# Fitting a minibinder to ubiquitin-conjugating enzyme E2 2

A surface that mixes hydrocarbon with charge poses a dilemma: should a binder answer each spot with a nonpolar side chain or a polar partner? Our target, the fungal ubiquitin-conjugating enzyme E2 2, offers such a site, where leucines and prolines lie among charged residues on its first helix and nearby loops.

Target sequence: MSTVTGVAALLSRQLREIQKSKDLSGVSCGLISDANMFEWEIMLMISDDCKYYGGGNFRARLTFPPDYPLMPPSLTFQSPGIPFHPNVYPDGRLCISILHPPEEDQYGYEKASERWSPVQTPETILVSVLSLFHDLSDESPANVEAGKLLREEREGKHKEFRKAVRKSVRESLGED

The starting binder has two helices and 64 residues: MKTIKELKKERKAAEKEMTAFLEMYGKAAEGEVDISDEEADNRFNAYQSRLKALQEAIEKLKKQ

The predicted pose of the binder on its target:
Amino acid sequence: MSTVTGVAALLSRQLREIQKSKDLSGVSCGLISDANMFEWEIMLMISDDCKYYGGGNFRARLTFPPDYPLMPPSLTFQSPGIPFHPNVYPDGRLCISILHPPEEDQYGYEKASERWSPVQTPETILVSVLSLFHDLSDESPANVEAGKLLREEREGKHKEFRKAVRKSVRESLGED
Amino acid sequence: MKTIKELKKERKAAEKEMTAFLEMYGKAAEGEVDISDEEADNRFNAYQSRLKALQEAIEKLKKQ
Repeated sequence: MSTVTGVAALLSRQLREIQKSKDLSGVSCGLISDANMFEWEIMLMISDDCKYYGGGNFRARLTFPPDYPLMPPSLTFQSPGIPFHPNVYPDGRLCISILHPPEEDQYGYEKASERWSPVQTPETILVSVLSLFHDLSDESPANVEAGKLLREEREGKHKEFRKAVRKSVRESLGED
Repeated sequence: MKTIKELKKERKAAEKEMTAFLEMYGKAAEGEVDISDEEADNRFNAYQSRLKALQEAIEKLKKQ
């Protein structure tokens, strides 16, 4: 009871700091409901000079557990315009190591130092998310098709990854 | 030299201390105690840093 109030107070401060921050150009954060500090609405407005995702306006929800910051929040991109991205499941859930709970690496694919740590904040998470649009990896993708198309496009076989990404960008803008 | 089991016990104790701080912080938000924003930041950062250090130590031993 009192711990949840403390987490809510911490989140309120962290939200205020992000809203004042000049380090997160292109990011808008707010509450979905003023009565719920544990659910944030995020808008990522991707710079036009980003190779694949430029001009996209991706909406997401950042959901915090009651035992934050011991446990990570989850981030889920919202329709329409879920980004076509190797780290984003088709249903919008973001899959990156810093959002995975400690000690859940059953398969040894992720370095232990790269999993969730309580030093992460909503601001550091959003910086990491922004970097995903610039630094793409085709290893262990959450979206297998996106990973495959990215790898094949890098090998010069087609431009289908770019086409799928641009479709998701247009959808994020309410086009098509 | 500490074992993984001993480090996990220390991590659990540190998590309990952080939880106790968050309970007190909730009381401050309700006006029951007085904690400055700077004091809260310093204490929260200290708990987070300690938990990070313990987690890194555990993972280092797991790799050996």

All structures and outcomes here come from computational prediction and may not reflect real binding. Each design mutates the baseline, meaning the best binder so far.

## Design 1: L22N

Problem: Which word fits the predicted binding of L22N, stronger or weaker?

Solution: Much weaker. Leu22, on the binder's first helix, rests against target Leu10. With asparagine, the model cannot place the binder reliably, so the new contacts are unknown. A polar amide is probably a poor partner for a leucine. We keep the starting design.

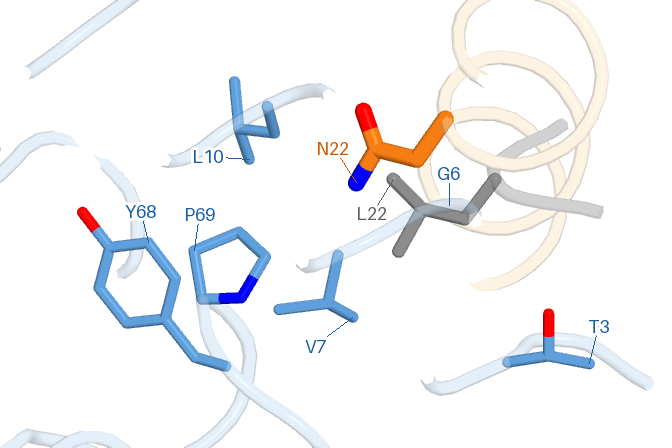
L22N near target Leu10 and Pro69, with the old side chain gray, the new one orange and target residues blue. The close-ups each come from a single predicted structure, whose polar contacts are dashed; the text counts only contacts that most of the models share.

## Design 2: D41M+K62E

Problem: Where does D41M+K62E stand against the baseline in predicted binding?

Solution: Ahead. On the binder's second helix, Asp41 forms a salt bridge with target Arg13, whereas Met41 lies against both Arg13 and Leu10. Farther along, Lys62 has no steady partner, but Glu62 hydrogen-bonds to the backbone of target Ala112. Binder Gln55 gains a bond to that backbone too, while Leu51 loses target Pro118.

Either added nonpolar contact or new hydrogen bonding could explain the gain. Both mutations enter the baseline.

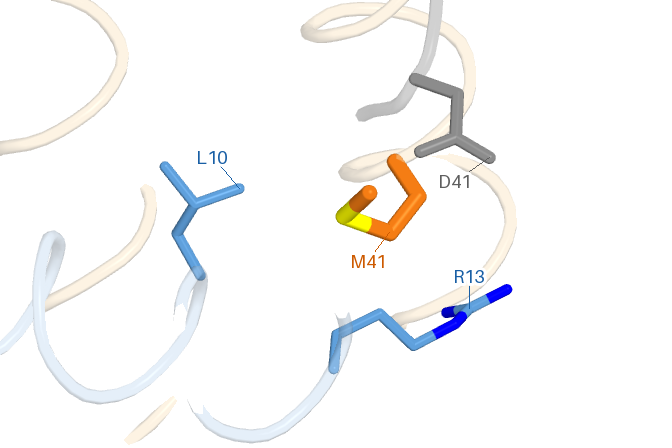
D41M with target Leu10 and Arg13.

## Design 3: Q55T+E62V

Problem: Is Q55T+E62V predicted to bind more tightly or more loosely than the baseline?

Solution: More loosely. Both second-helix positions give up their hydrogen bonds to the backbone of target Ala112. Thr55 only grazes target Ser117, Val62 finds no steady partner, and binder Leu22 loses target Leu10. These short, branched side chains may lack the reach, but we cannot divide the blame. Neither is kept.

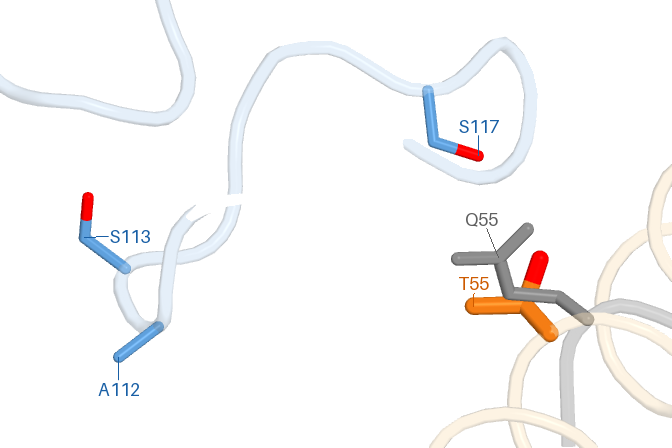
Q55T with target Ala112, Ser113 and Ser117.

## Design 4: Y25W

Problem: How does Y25W alter the predicted interaction with the target?

Solution: It greatly enhances it. Tyr25, on the binder's first helix, covers target Ala9 and Leu10, and tryptophan extends that coverage to Arg13. The larger indole ring plausibly buries more surface, and aromatic faces generally suit arginine.

Elsewhere, binder Thr19 meets target Leu70, Leu22 meets target Pro69, and Lys8 bonds to the backbone of target Glu110, though binder Glu30 leaves target Thr5. Trp25 joins the baseline.

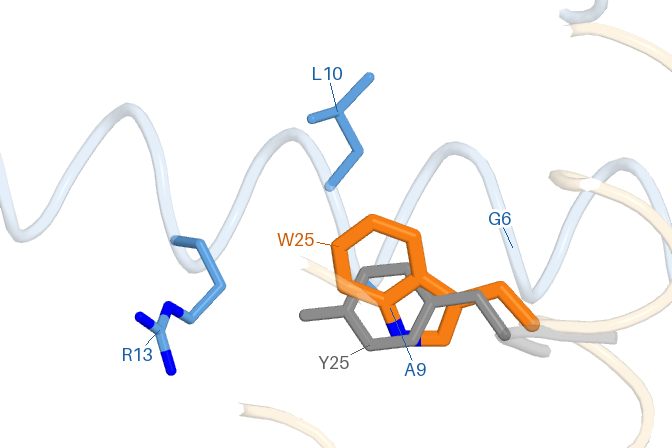
Y25W with target Ala9, Leu10 and Arg13.

## Design 5: E15Y+E23K

Problem: Should we expect stronger or weaker binding from E15Y+E23K?

Solution: Much weaker. On the binder's first helix, Glu15 lies against target Leu70 and Pro118, while Tyr15 retains only Pro118. Glu23 brushes target Ser2 and Thr3, and Lys23 just Thr3. Binder Glu38 also loses its salt bridge to target Arg13, and Glu62 its packing with target Ala112. Position 15 is more involved in the interface and so is the likelier cause. We discard the pair.

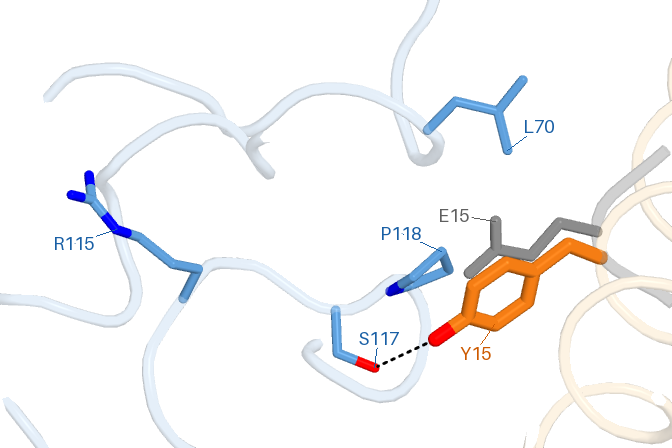
E15Y with target Leu70, Arg115, Ser117 and Pro118.

## Design 6: S49A+Q55L

Problem: Where do the predictions place S49A+Q55L relative to the baseline?

Solution: About level. Position 49, on the binder's second helix, has no steady contact as serine or alanine. Leu55 trades glutamine's bond to the target Ala112 backbone for nonpolar contact with target Val119. Binder Leu51 gains target Pro118, while Met18 loses target Pro69 and Glu62 its packing with target Ala112. Gains may offset losses, and the Gln55 bond appears replaceable. The baseline stays.

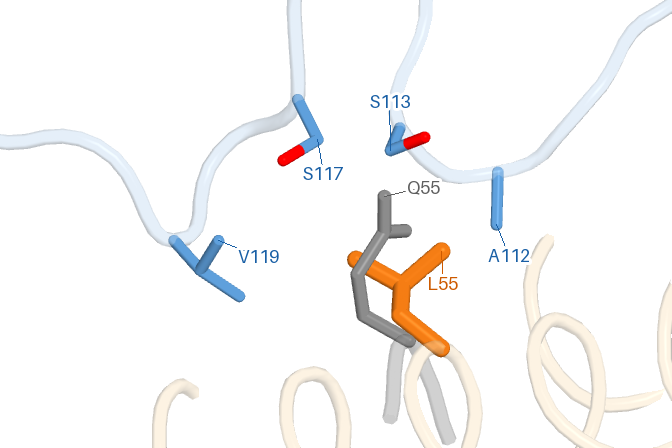
Q55L with target Ala112, Ser117 and Val119.

## Design 7: E15Y

Problem: Does E15Y alone give a tighter or a looser binder in the model?

Solution: Far looser. Tyrosine again keeps target Pro118 without Leu70, and binder Glu62 slips from target Lys111. This mutation is therefore sufficient for a large predicted loss. Glutamate has methylene groups that can lie against nonpolar neighbors, and a rigid ring may fit less well in their place. Glu15 remains.

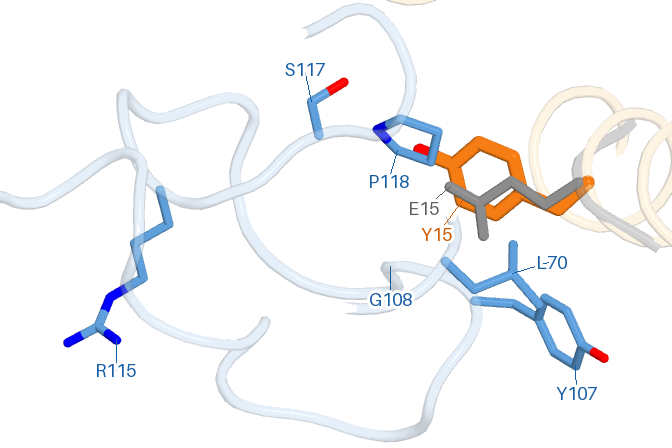
E15Y with target Leu70, Tyr107, Arg115 and Pro118.

## Design 8: M41E

Problem: What does M41E do to the computed interaction?

Solution: It diminishes it. Glu41 still touches target Arg13 and forms a salt bridge with it, but abandons Leu10 and brings its negative charge near target Glu17. Binder Trp25 and Glu38 lose target Arg13, and Phe44 loses target Pro69. An uncharged methionine seems to suit this spot because it covers Leu10 without repelling Glu17. We retain Met41.

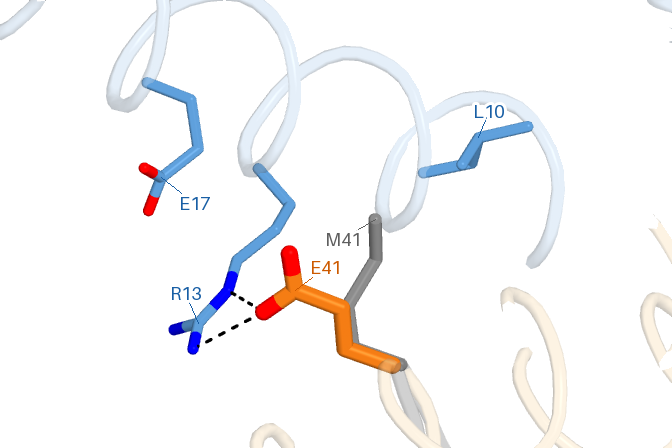
M41E with target Leu10, Arg13 and Glu17.

## Design 9: E15Y+D37E

Problem: Stronger or weaker: which describes the modelled binding of E15Y+D37E?

Solution: Much weaker. This time Tyr15 touches target Leu70, Tyr107 and Pro118. On the binder's second helix, Asp37 only skims target Arg13, whereas the longer Glu37 leans on it and pairs with target Arg16. Meanwhile, binder Trp25 and Glu38 lose Arg13, and Gln55 loses its bond to target Ala112.

Because Leu70 is retained here, its loss cannot be the whole explanation for tyrosine's poor showing. Neither mutation is adopted.

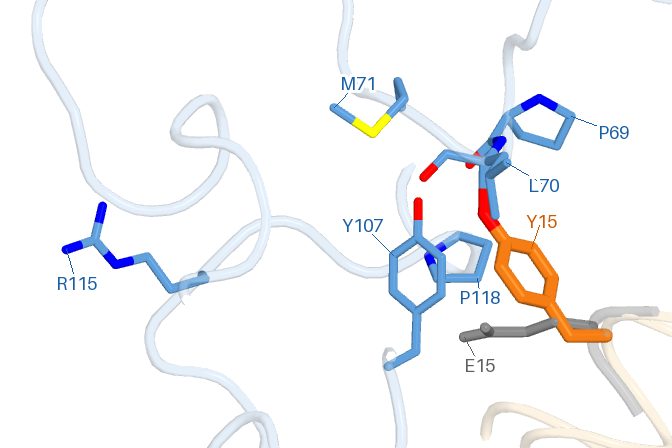
E15Y with target Leu70, Tyr107 and Pro118.

## Design 10: D37E

Problem: In predicted binding, where does D37E alone stand against the baseline?

Solution: Roughly level. With an extra methylene, binder Glu37 bridges to target Arg16. Binder Glu30 regains target Thr5, but Trp25 loses target Arg13. Salt bridges often yield little because both charges are already well solvated in water, which may apply here. Asp37 stays.

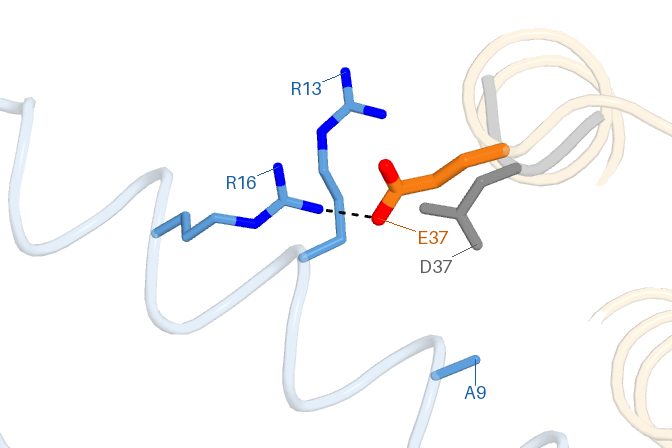
D37E with target Ala9, Arg13 and Arg16.

## Design 11: E23K

Problem: Is E23K expected to be a tighter or a looser binder?

Solution: Neither; predicted affinity about matches the baseline. Binder residue 23 skirts target Ser2 and Thr3 with either charge, and binder Glu30 picks up target Thr5. Such a peripheral position seems indifferent to the reversal, which supports blaming E15Y in design 5. We keep Glu23.

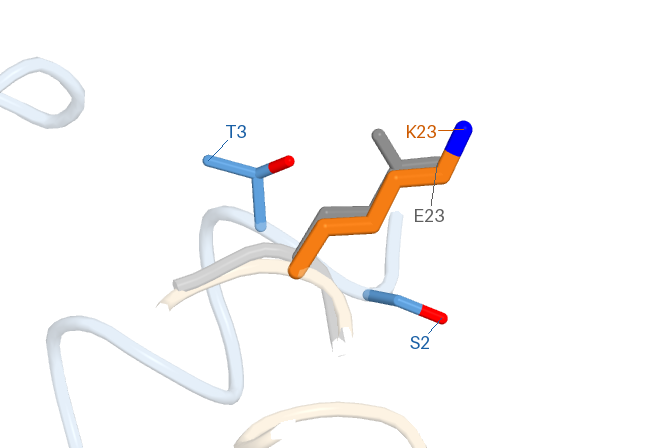
E23K with target Ser2 and Thr3.

## Design 12: E15Y+E32K

Problem: How does E15Y+E32K change the modelled interaction?

Solution: It diminishes it. Tyr15 again holds target Pro118 without Leu70, while position 32, in the binder's loop, has no steady contact before or after. Binder Lys8, Thr19 and Ile58 lose target Glu110, Leu70 and Ala112, respectively. The drop is milder than with E15Y alone, for reasons the contacts do not reveal. The baseline holds.

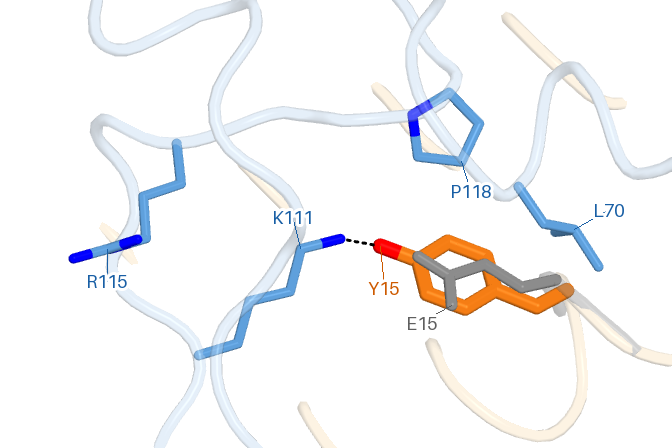
E15Y with target Leu70, Lys111, Arg115 and Pro118.

## Design 13: I4L

Problem: Is the predicted binding of I4L stronger or weaker?

Solution: Neither; about equal. Near the start of the binder's first helix, neither isomer steadily touches the target. Binder Glu30 and Asp37 gain target Thr5 and Arg16, while Lys8 and Ile58 lose target Glu110 and Ala112. That these contacts shift after so mild and remote a mutation suggests they are marginal. Ile4 stays.

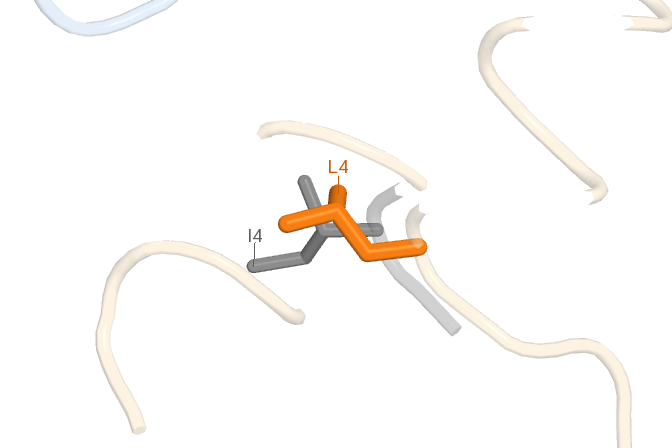
I4L, with no target residue close enough to be drawn.

## Design 14: D37E+Q55K

Problem: Where does the model put D37E+Q55K relative to the baseline?

Solution: Far behind. Binder Glu37 again pairs with target Arg16. Lys55 gives up the bond to the target Ala112 backbone and lies against target Ser117 and Val119. Binder Glu23 gains target Thr3, but Lys8, Trp25 and Ile58 lose target Glu110, Arg13 and Ala112.

D37E alone is neutral, so suspicion falls on lysine. Leucine also forgoes the bond and is tolerated, suggesting that the trouble is an unpaired positive charge beside Val119. We drop both mutations.

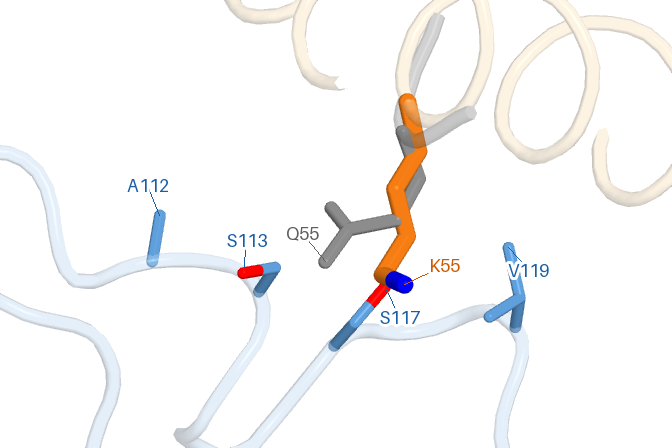
Q55K with target Ala112, Ser117 and Val119.

## Design 15: R11Q

Problem: Compared with the baseline, is R11Q computed to bind more tightly or more loosely?

Solution: Neither; the two are about even. Arg11, on the binder's first helix, only glances off target Ala112, and Gln11 has no steady contact. Binder Glu30 gains target Thr5, while Lys8, Glu38 and Ile58 lose target Glu110, Arg13 and Ala112. The arginine appears to contribute little, but the baseline is unchanged.

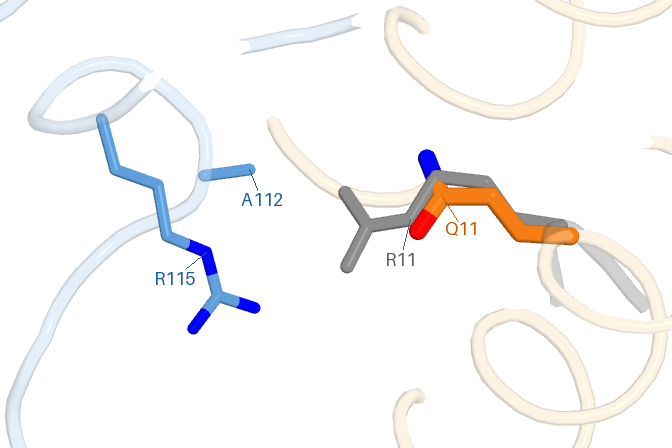
R11Q with target Ala112 and Arg115.

## Design 16: K8E

Problem: What is the expected effect of K8E on the interaction?

Solution: It leaves it essentially unaltered. Lys8, on the binder's first helix, pairs with target Asp105 and bonds to the Glu110 backbone. Glu8 pairs with target Arg115 instead. Binder Glu30 and Gln55 gain target Thr5 and Ser117, and Ile58 loses target Ala112. This region offers both charges, which probably lets either side chain find a partner. We keep Lys8.

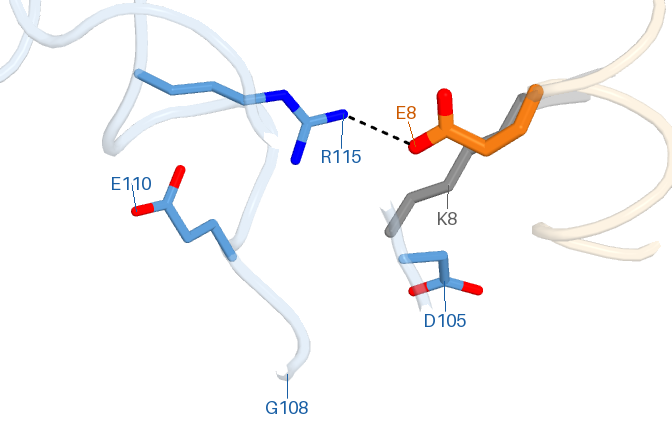
K8E with target Asp105, Glu110 and Arg115.

## Design 17: E23Y+M41D

Problem: Which word suits the computed binding of E23Y+M41D, stronger or weaker?

Solution: Much weaker. Binder Tyr23 settles against target Ser2, which glutamate only brushes. Asp41 touches target Arg13 and forms a salt bridge, but leaves Leu10. Binder Met18, Glu38 and Phe44 lose target Pro118, Arg13 and Pro69. The resemblance to M41E points to the acid at position 41, although Tyr23 may contribute. Neither is carried forward.

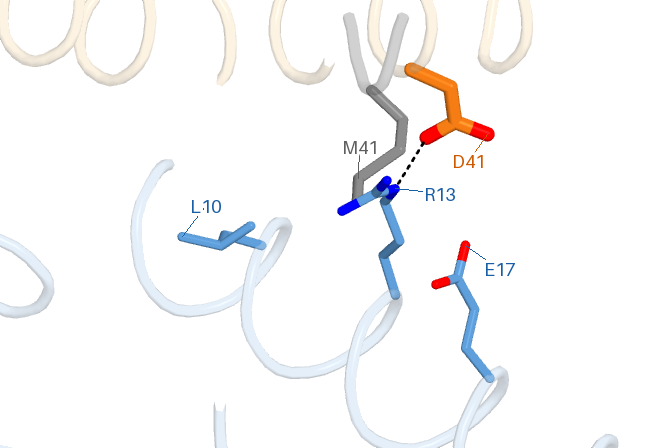
M41D with target Leu10, Arg13 and Glu17.

## Design 18: L51M

Problem: How does L51M compare with the baseline in predicted binding?

Solution: It is about level. Leu51, on the binder's second helix, lightly touches target Pro118 and Val119, while the flexible methionine sits more fully against Pro118. Binder Glu30 gains target Thr5, and Thr19 loses target Leu70. Either nonpolar side chain seems adequate, and Leu51 remains.

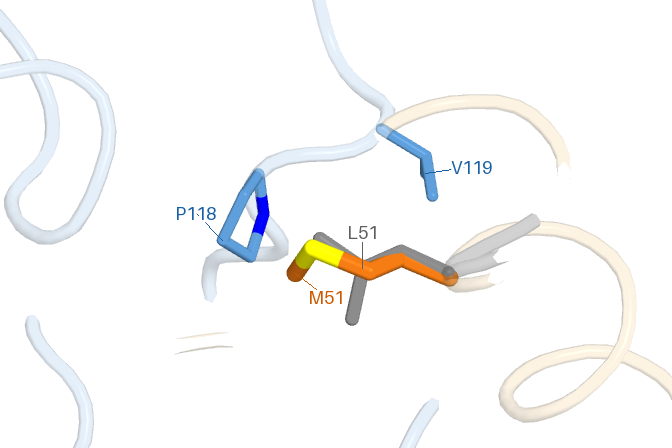
L51M with target Pro118 and Val119.

## Design 19: D37E+Q48E

Problem: Is D37E+Q48E predicted to be tighter or looser than the baseline?

Solution: Far looser. Gln48, on the binder's second helix, bonds to the backbone of target Pro118 and lies against Val119. The mutant docks differently, with Glu48 bridging to target Arg13 and Glu37 moving from the edge of Arg13 to graze target Thr5 and Gly6.

Proline's backbone offers only a hydrogen-bond acceptor, which glutamine can satisfy and charged glutamate cannot. Since D37E alone is neutral, that mismatch is the likely cause. We reject the pair.

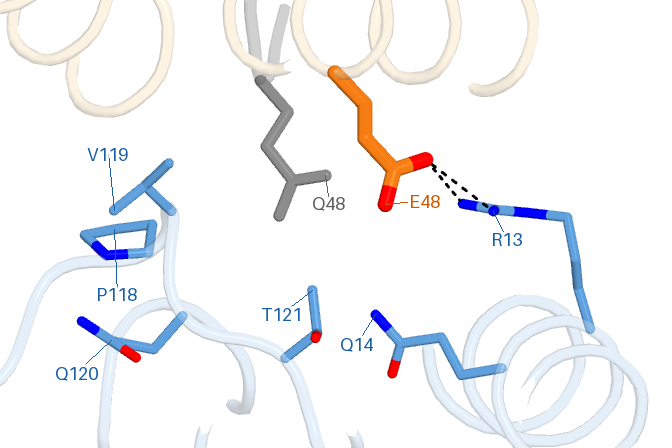
Q48E with target Arg13, Pro118 and Val119.

## What this target wants

The best binder is design 4, carrying Y25W+D41M+K62E, and it is predicted to bind far better than the start, with a confidently modelled interface.

Final sequence: MKTIKELKKERKAAEKEMTAFLEMWGKAAEGEVDISDEEAMNRFNAYQSRLKALQEAIEKLEKQ

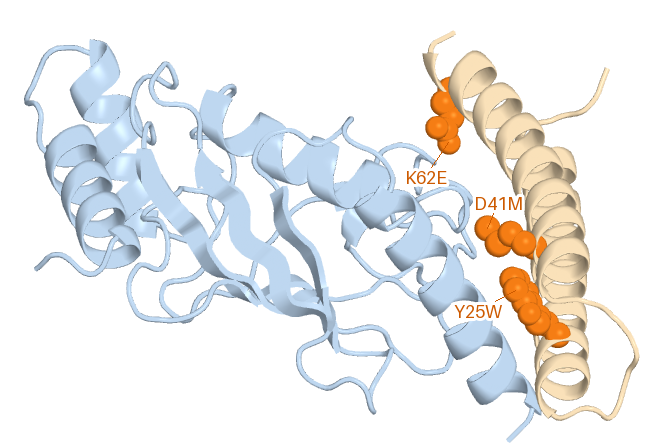
The final complex, with the target pale blue, the binder pale orange and the side chains that differ from the start as orange spheres.

The predictions favor nonpolar coverage of target Leu10 and neighboring Arg13: leucine at binder position 22, a large aromatic at 25 and methionine at 41. Binder Met18 and Phe44, never mutated here, extend that surface over target Pro69.

Along the target's loops, they favor binder Glu15 against Leu70 and Pro118, and a hydrogen-bond donor such as Gln48 facing the Pro118 backbone. Binder position 55 accepts glutamine or leucine. Binder Glu62 bonds to the target Ala112 backbone, although its benefit is never isolated. Binder positions 4, 8, 11, 23, 37 and 51 each tolerate the single mutation tried.

The predictions argue against binder Asn22, Tyr15 and acids at 41 and, on evidence from paired mutations, against Glu48, Lys55 and Thr55 with Val62. At this site, a new salt bridge is not predicted to repay the loss of a well-placed nonpolar contact or backbone hydrogen bond.